The starting design was a 126-residue nanobody directed at the UPF0146 protein C449_04086 from Halobacteriales.

Target sequence: MNPLTRALAVRLADFDRLVEVGVGARTGLAGALADTGAAVTATDIRSRSVPDGVAFVCDDVTDPALETYTDADAIYARNLPPELHRPARDLARKVDAAFLFTTLGGEFPTVPTATETLPGGTLFRATDRGSVGSGRGGDTRAPDRRVTHGDAGRRGG

Starting nanobody: EVQLLESGGGLVQAGDSLRLSCAASGRTFDSGLMGWFRQAPGKEREFVAAIGRILLITYYADSVKGRFTISRDNAKNTVYLQMNSLKPEDTAIYYCAARDRYSQGKRYRPEGYGYWGQGTQVTVSS

Backbone model:
């Protein structure tokens, strides 16, 4: 898992219910988040295979089926094209979810954001007035977590 | 099917430490999240701590934060709970739990876990 994908998983791991917009062929982040026990739905305009524990819904963020997003604590996207920043932000506001995304190198957010530096890249978090903060519902009160990266080497079996 | 076997419980004094172990057998690699719950007499089973399989991300109840540490050895399919600075209110039966694929989004609730151990008693005297 590359450094940015790992850092994104750690950063998003406090959310209980997440939706990834535009998952594409790179489903590893959704899988890692589902492994933390989060409810993860991946969306794309094309049908995609997703890891066990991840739900998939074929959907277009510019004309969304709202039932896919209504319970999300956060909506997130990787390498989100600039033309989708506003539609995705508008969707997240409509369903009262946090909105976080990365861009392809050099591209600027087209909606108001706070910038978070992660290993291997930059994460943008929408900061619109009246927007949701991170973690807002029921069982999200676990306040402290630690990432432990033990030796991944192992013997077979 | 997954079988979970807890060990390491016992009687200790307030301020002491204990380390619980939970050995998992069967198809645990599919479950991902594993954790600990506890149940004191007359109370509901409550969340203590959980740890993911891939990135080893950890989650703690507020009441144990800073005192308990959960860890995991995937090669041994074993989860550990290091309990430091124990208090009488930590007295409970401690249950190891493992998630199945069907319990998404309920990390802190017993309903989010499909597999359970038989429990190990921890008693902390004043």
């Amino acid at each position: 898992m590359n450094p940015l994908t790992r850092a994104l998983a750690v950063r998003l791991a406090d959310f209980d219910r997440l939706v990834e917009v535009g998952v594409g062929a790179r489903t590893g982040l959704a899988g890692a988040l589902a492994d933390t026990g989060a409810a993860v739905t991946a969306t794309d305009i094309r049908s995609r295979s997703v890891p066990d524990g991840v739900a998939f819904v074929c959907d277009d963020v510019t004309d969304p089926a709202l039932e896919t997003y209504t319970d999300a604590d956060a909506i997130y996207a990787r390498n989100l094209p600039p033309e989708l920043h506003r539609p995705a932000r508008d969707l997240a506001r409509k369903v009262d979810a946090a909105f976080l995304f990365t861009t392809l190198g050099g591209e600027f957010p087209t909606v108001p954001t706070a910038t978070e530096t992660l290993p291997g890249g930059t994460l943008f978090r929408a900061t619109d007035r009246g927007s949701v903060g991170s973690g807002r519902g029921g069982d999200t009160r676990a306040p402290d977590r630690r990432v432990t990266h033990g030796d991944a080497g192992r013997r077979g079996g | 099917e997954v079988q979970l076997l807890e060990s390491g419980g016992g009687l200790v004094q307030a301020g002491d430490s204990l380390r619980l172990s939970c050995a998992a057998s069967g198809r645990t690699f599919d479950s991902g999240l594993m954790g600990w719950f506890r149940q004191a007499p007359g109370k509901e089973r409550e969340f203590v701590a959980a740890i993911g399989r891939i990135l080893l991300i950890t989650y703690y109840a507020d009441s144990v934060k800073g005192r308990f540490t959960i860890s995991r050895d995937n090669a041994k399919n074993t989860v550990y709970l290091q309990m430091n600075s124990l208090k009488p209110e930590d007295t409970a039966i401690y249950y190891c739990a493992a998630r199945d694929r069907y319990s998404q989004g309920k990390r802190y609730r017993p309903e989010g876990y499909g597999y359970w151990g038989q429990g190990t008693q921890v008693t902390v005297s004043s």

Residues are numbered sequentially along each chain, not by an antibody scheme. Every structure and outcome here came from computational prediction, and none was measured.

The nanobody sat across two target helices and their adjoining loops. In CDR2, L55 lay against target M1 and R6, and I57 against target V10 and A13, while Y59 hydrogen bonded to the backbone of target A13. The backbones of binder R53 and I54 bonded to target D35, and L33 of CDR1 rested on target T36. From CDR3, R99 and G105 bonded to the backbone of target G37, and Q104 to that of target G53. Binder R101 and R107 formed salt bridges with target D52 and D16, respectively. Each variant was made from the best design so far, called the reference, and compared with it.

With G to A at position 32, predicted binding went down sharply. This CDR1 glycine had only grazed target D35, yet the variant could not be placed reliably on the target. Glycine allows backbone angles that alanine disfavors, so the loop may have depended on its flexibility or small size.

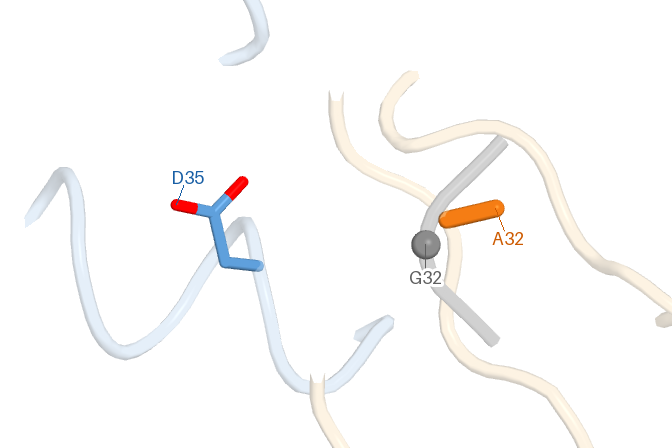
G to A at binder position 32 near target D35, with the old side chain in gray, the new one in orange and target residues in blue. Throughout, dashed lines are the polar contacts of just the one model drawn; some don't hold up in repeat predictions, and the text doesn't count them.

With Y to E at position 108, the computed affinity fell steeply. The CDR3 tyrosine had made only glancing contact with target D16, and glutamate left no dependable pose. A negative charge near that aspartate may have been repelled, or the ring may have supported the loop.

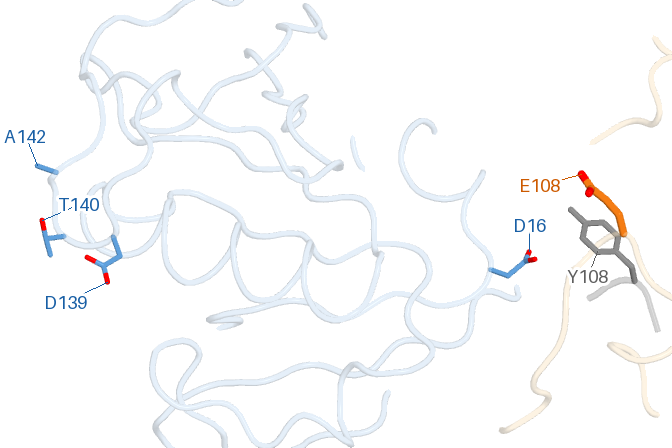
Y to E at binder position 108, with target D16, D139, T140 and A142.

With L to V at position 33, modelled binding weakened greatly. The CDR1 leucine had rested on target T36 at the end of a helix, whereas the valine variant found no convincing placement. Valine is also hydrophobic, but it is shorter and branches nearer the backbone, so reach and shape probably mattered.

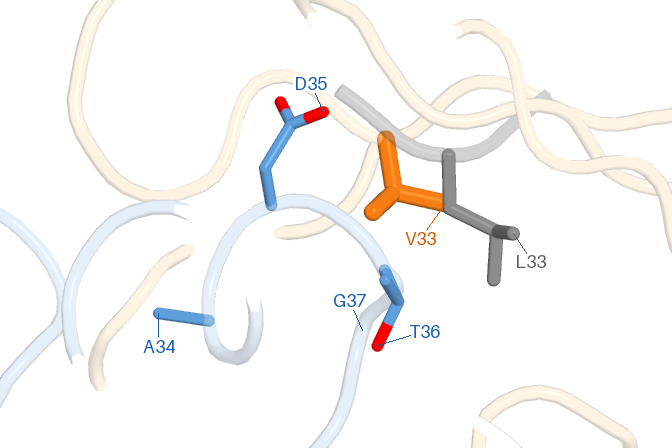
L to V at binder position 33, with target A34, D35, T36 and G37.

Combining Q to K at position 104 with P to A at position 110 made the binder far inferior to the reference in predicted binding. The pose shifted, although lysine kept the glutamine's contacts with target G53 and also touched target A39. Neither residue at binder position 110 contacted the target consistently. The contacts did not explain the loss, and the two CDR3 changes could not be separated.

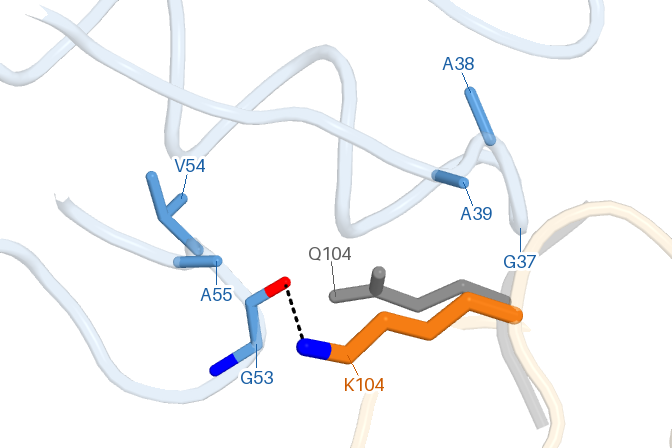
Q to K at binder position 104, with the old binder laid onto the new pose and target G37, A39 and G53 among the residues drawn.

For Q to K at position 104 together with K to P at position 106, the prediction was a large loss. Binder Q104 had bonded to the backbone of target G53, and K106 had just brushed target G37. With both replaced, no reliable pose emerged. Proline could have distorted CDR3, but this pair alone could not show which change was responsible.

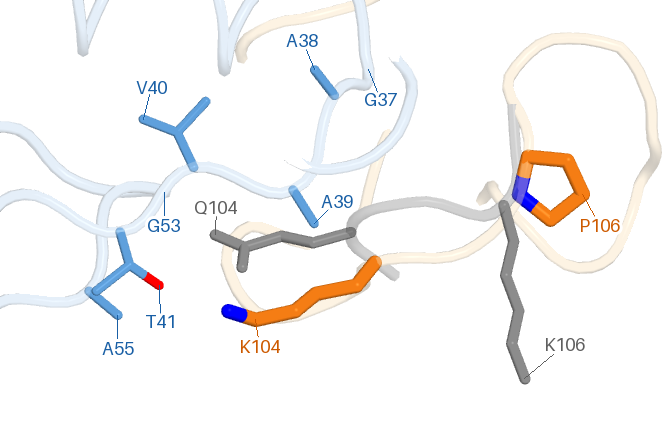
Q to K at binder position 104 and K to P at 106, with target residues including G37, A39 and G53.

With I to E at position 57 and R to W at position 101, predicted binding went down heavily, and the binder's placement became uncertain. Glutamate put a charge where isoleucine had covered the nonpolar target residues V10 and A13. Tryptophan removed the charge that had paired with target D52. Either mismatch might have been enough.

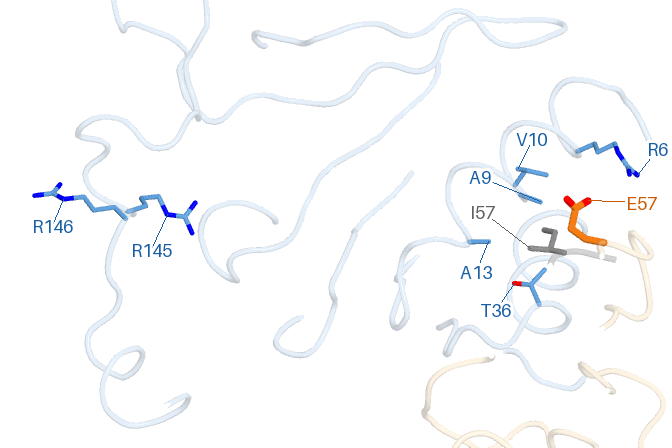
I to E at binder position 57, with target residues including R6, A9, V10 and A13.

With L to H at position 56, the predicted affinity stayed about where it was. Neither side chain made lasting contact with the target, which probably explains why this CDR2 position accepted a more polar residue. Binder Y59 gained packing on target A13, and Q104 a bond to the backbone of target V40, without a clear benefit. The starting design remained the reference.

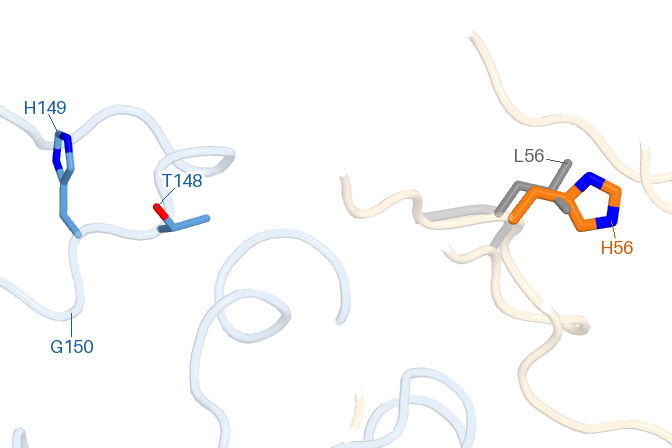
L to H at binder position 56, with target T148, H149 and G150.

With I to L at position 54 and R to K at position 101, modelled binding improved. Leucine kept the packing and backbone bond to target D35 and also reached target A32 on the same helix. Where arginine had formed a salt bridge, lysine lay against target D52 and made a backbone-to-backbone bond with target G53. Binder Y59 also settled onto target A13, and R107 gained a bond to the backbone of target F15. Both changes preserved chemical character while apparently refining the fit, though neither could be credited alone. This variant became the reference.

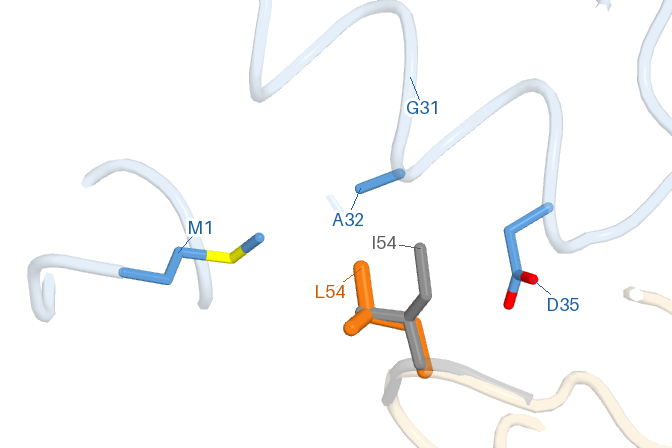
I to L at binder position 54, with target M1, G31, A32 and D35.

Y to H at position 59, paired with G to D at position 105, left the binder inferior to the new reference in computed binding. Histidine bonded to the backbone of target T36 but lost the tyrosine's packing and its bond to target A13. Aspartate barely reached target G37, where glycine had made a backbone bond. In the shifted pose, binder R107 lost a bond to target T36. New contacts from binder I57 to target T36 and from binder K106 to target D16 apparently did not compensate.

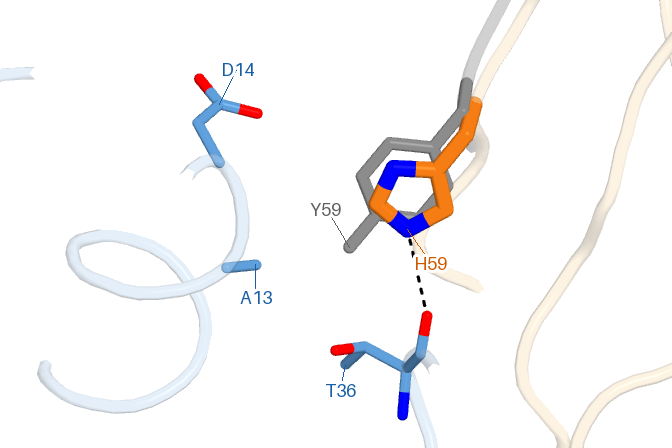
Y to H at binder position 59, with target A13, D14 and T36.

The prediction for Y to D at position 59 with G to N at position 105 was a large loss. No trustworthy pose remained. Aspartate lacked the ring that had covered target A13 and T36 and brought negative charge near target D14. Asparagine added bulk where glycine had approached target G37 closely. Both were plausible causes.

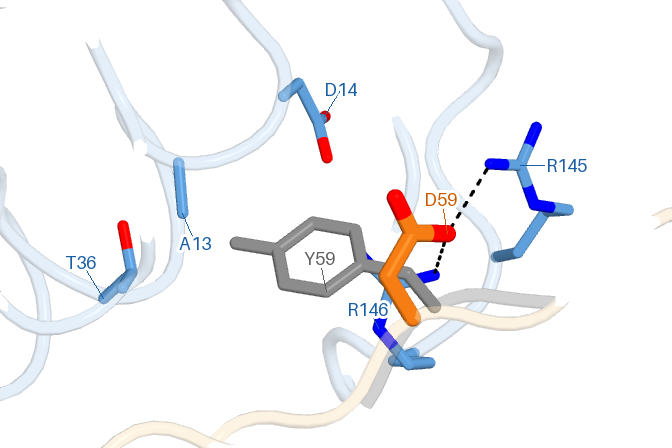
Y to D at binder position 59, with target residues including A13, D14 and T36.

With K to P at position 106 alone, predicted binding went down sharply. The lysine had hardly touched target G37, yet its replacement left the binder without a settled position. Proline restricts the backbone and lacks an amide hydrogen, so it may have disturbed the neighboring binder residues G105 and R107. It could also have accounted for the earlier loss alongside lysine at 104.

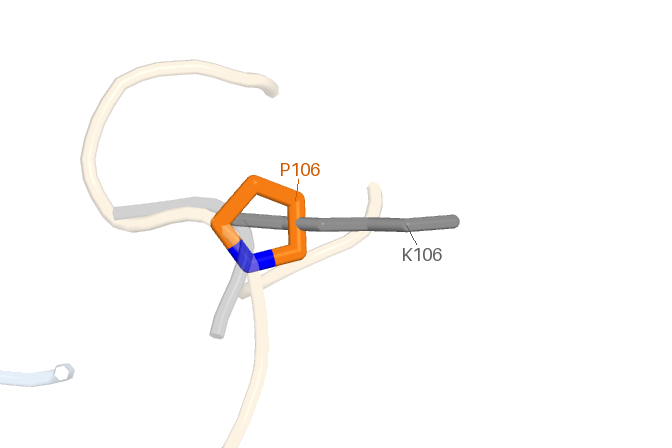
K to P at binder position 106, with the variant laid onto the earlier design's pose and no target residue close enough to be drawn.

With R to Q at position 107, the modelled affinity fell steeply. Arginine had paired with target D16 and hydrogen bonded to target T36 and to the backbones of target A13, F15 and T36. The glutamine variant had no credible pose. Being shorter and neutral, glutamine presumably could not tie these parts of the target together.

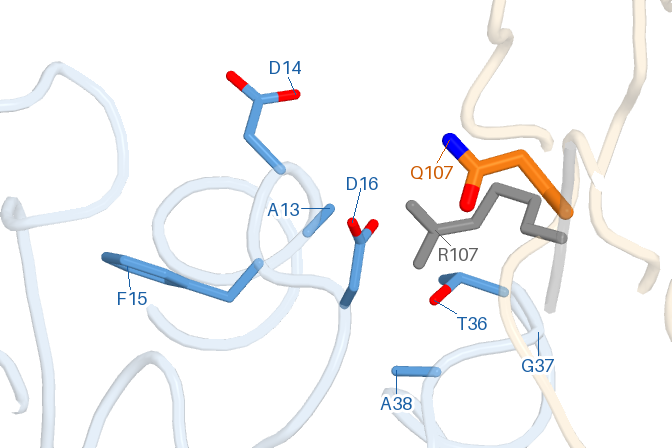
R to Q at binder position 107, with the variant laid onto the earlier design's pose and target A13, F15, D16 and T36 among the residues drawn.

With R to I at position 107, computed binding weakened greatly. The binder adopted a different pose, in which isoleucine lay against target T36 and bonded to it backbone to backbone. The salt bridge to target D16 and the bonds to target A13 and F15 were gone. Both replacements thus suggested a need for arginine's length, charge and hydrogen bond donors.

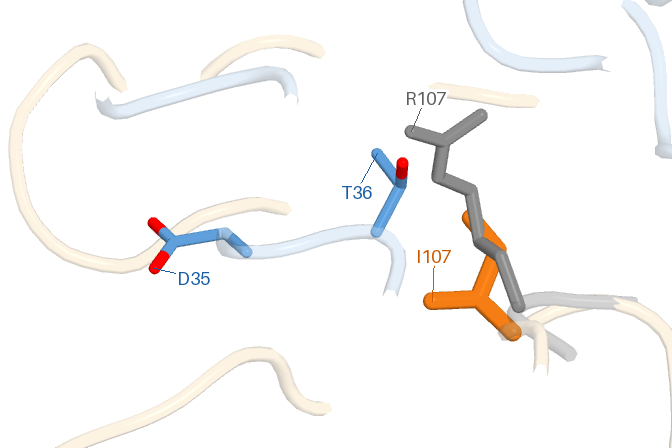
R to I at binder position 107, with the old binder laid onto the new pose beside target D35 and T36.

I to V at position 57 with Y to Q at position 102 made the binder inferior to the reference in predicted binding. The shorter valine kept target A13 but lost target V10, while position 102 had no stable contact before or after. As the pose shifted, binder L55 left target M1, although binder L33 gained target G37 and binder R53 formed a salt bridge with target D35. Poorer coverage of the target's first helix was a possible cause, but an indirect effect from position 102 could not be excluded.

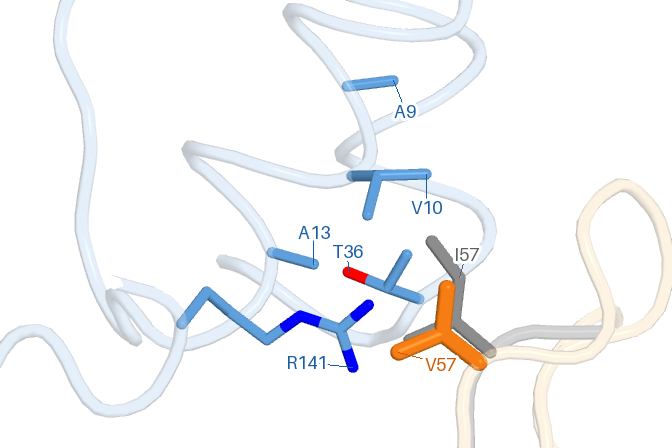
I to V at binder position 57, with target residues including A9, V10 and A13.

For L to N at position 54, the computed result was a large loss. Asparagine retained the backbone bond to target D35 but lost the leucine's packing on target A32 and D35. The pose shifted, bringing binder K65 against target D151. Since both isoleucine and leucine had packed here, the site appeared to need a nonpolar side chain as well as the backbone bond.

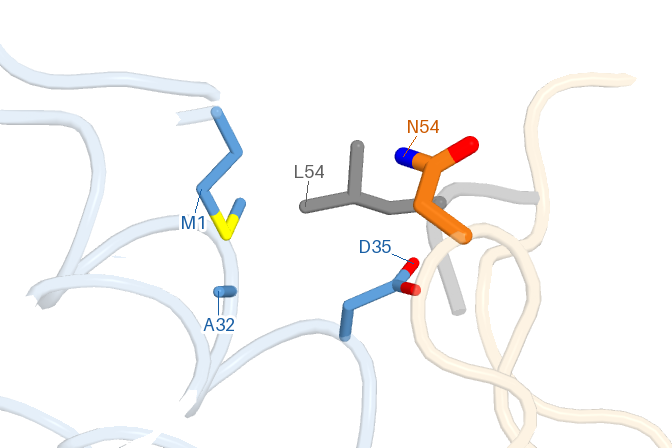
L to N at binder position 54, with target M1, A32 and D35.

With Y to R at position 59 and G to Y at position 105, predicted binding went down heavily. Arginine kept the bond to the backbone of target A13 but not the ring's packing, and the new tyrosine lost the glycine's bond to target G37. The binder shifted, its L54 leaving target A32 and its Q104 leaving target A39. Binder L33, Y102 and Q104 found new contacts with target G37, G53 and R17, respectively. Positions 59 and 105 had again changed together, so their effects remained entangled.

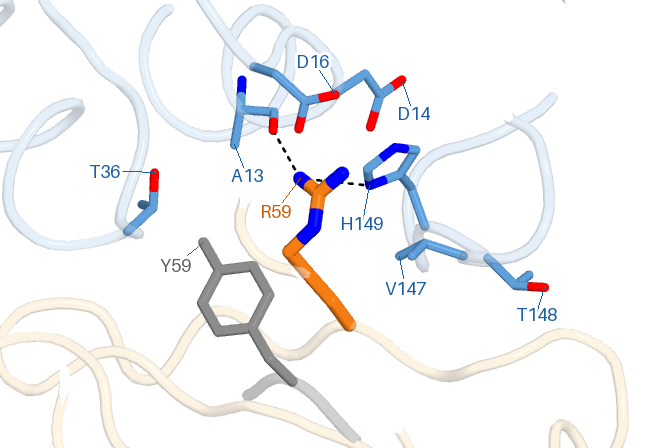
Y to R at binder position 59, with target residues including A13, D14, D16 and T36.

With G to S at position 52 and Q to K at position 104, the modelled affinity fell. Serine packed against target D35 and T36, where the CDR2 glycine had only skimmed D35. Lysine kept contact with target A39 but lost the glutamine's packing and hydrogen bond at target G53. The pose shifted, and binder L54 lost target A32.

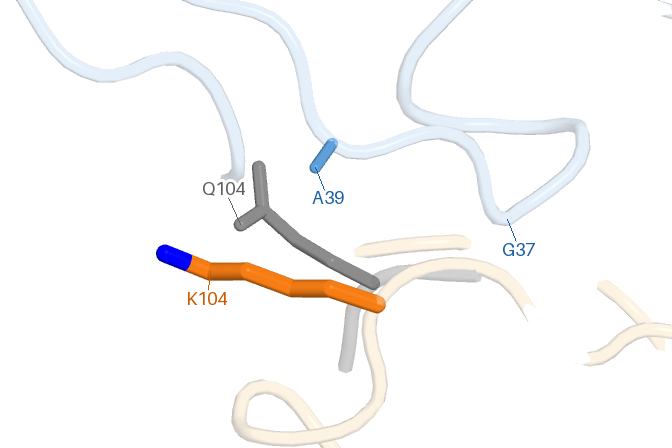
Q to K at binder position 104, with the old binder laid onto the new pose beside target G37 and A39.

With G to S at position 52 alone, predicted binding improved. Serine again lay against target D35 and T36, and in the shifted pose binder L33 gained a backbone-to-backbone bond with target D35. The small side chain probably filled spare room at the end of the helix. The preceding variant differed only in having lysine at 104, which identified that change as harmful in this setting. The serine variant became the reference.

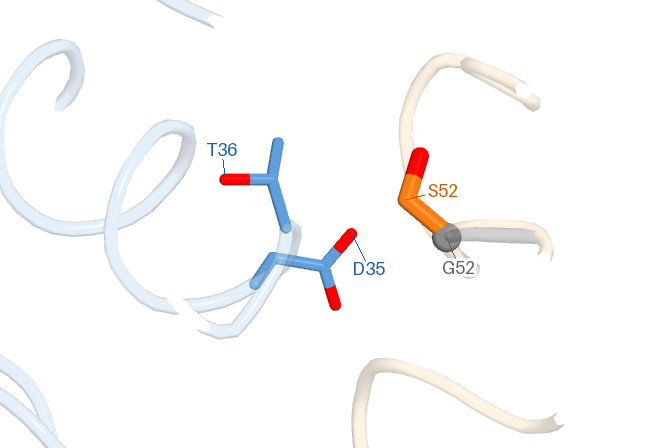
G to S at binder position 52, with the old binder laid onto the new pose beside target D35 and T36.

This was the best design overall, carrying G to S at position 52, I to L at position 54 and R to K at position 101. It was predicted to bind far better than the starting design, with a confidently modelled interface that included salt bridges from binder R53 to target D35 and from binder K101 to target D52.

Final nanobody: EVQLLESGGGLVQAGDSLRLSCAASGRTFDSGLMGWFRQAPGKEREFVAAISRLLLITYYADSVKGRFTISRDNAKNTVYLQMNSLKPEDTAIYYCAARDKYSQGKRYRPEGYGYWGQGTQVTVSS

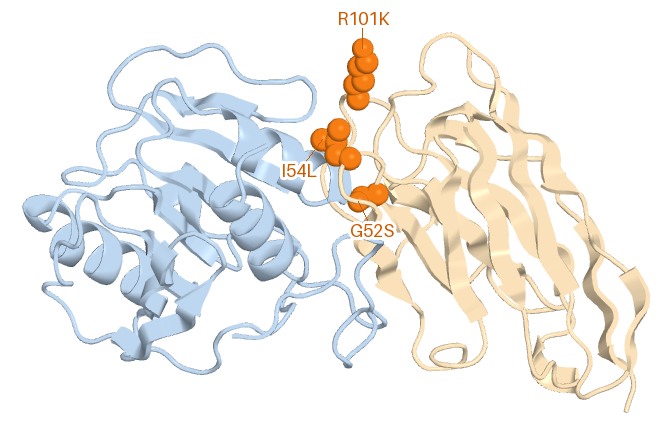
The whole final complex, with the target in pale blue, the binder in pale orange and the side chains that differ from the start as orange spheres.

Taken together, the predictions favored a close fit around target A32, D35 and T36, supplied by binder leucines at 33 and 54, a small serine at 52 and backbone hydrogen bonds. Along the target's first helix, they favored nonpolar coverage from binder L55 and I57 and the aromatic ring of Y59, although these were never changed singly. The target's acidic loops were matched by positive side chains: arginine at binder position 107 for D16 and the nearby backbone, and lysine or arginine at 101 for D52. Binder R99 and G105 held the backbone of target G37, while glutamine suited position 104 better than lysine.

The predictions argued against shortening binder L33, making position 54 polar or replacing R107, and, less directly, against adding a side chain at 105. They also disfavored alanine at 32, proline at 106 and glutamate at 108, where the original residues scarcely touched the target but may have kept the binding loops in shape.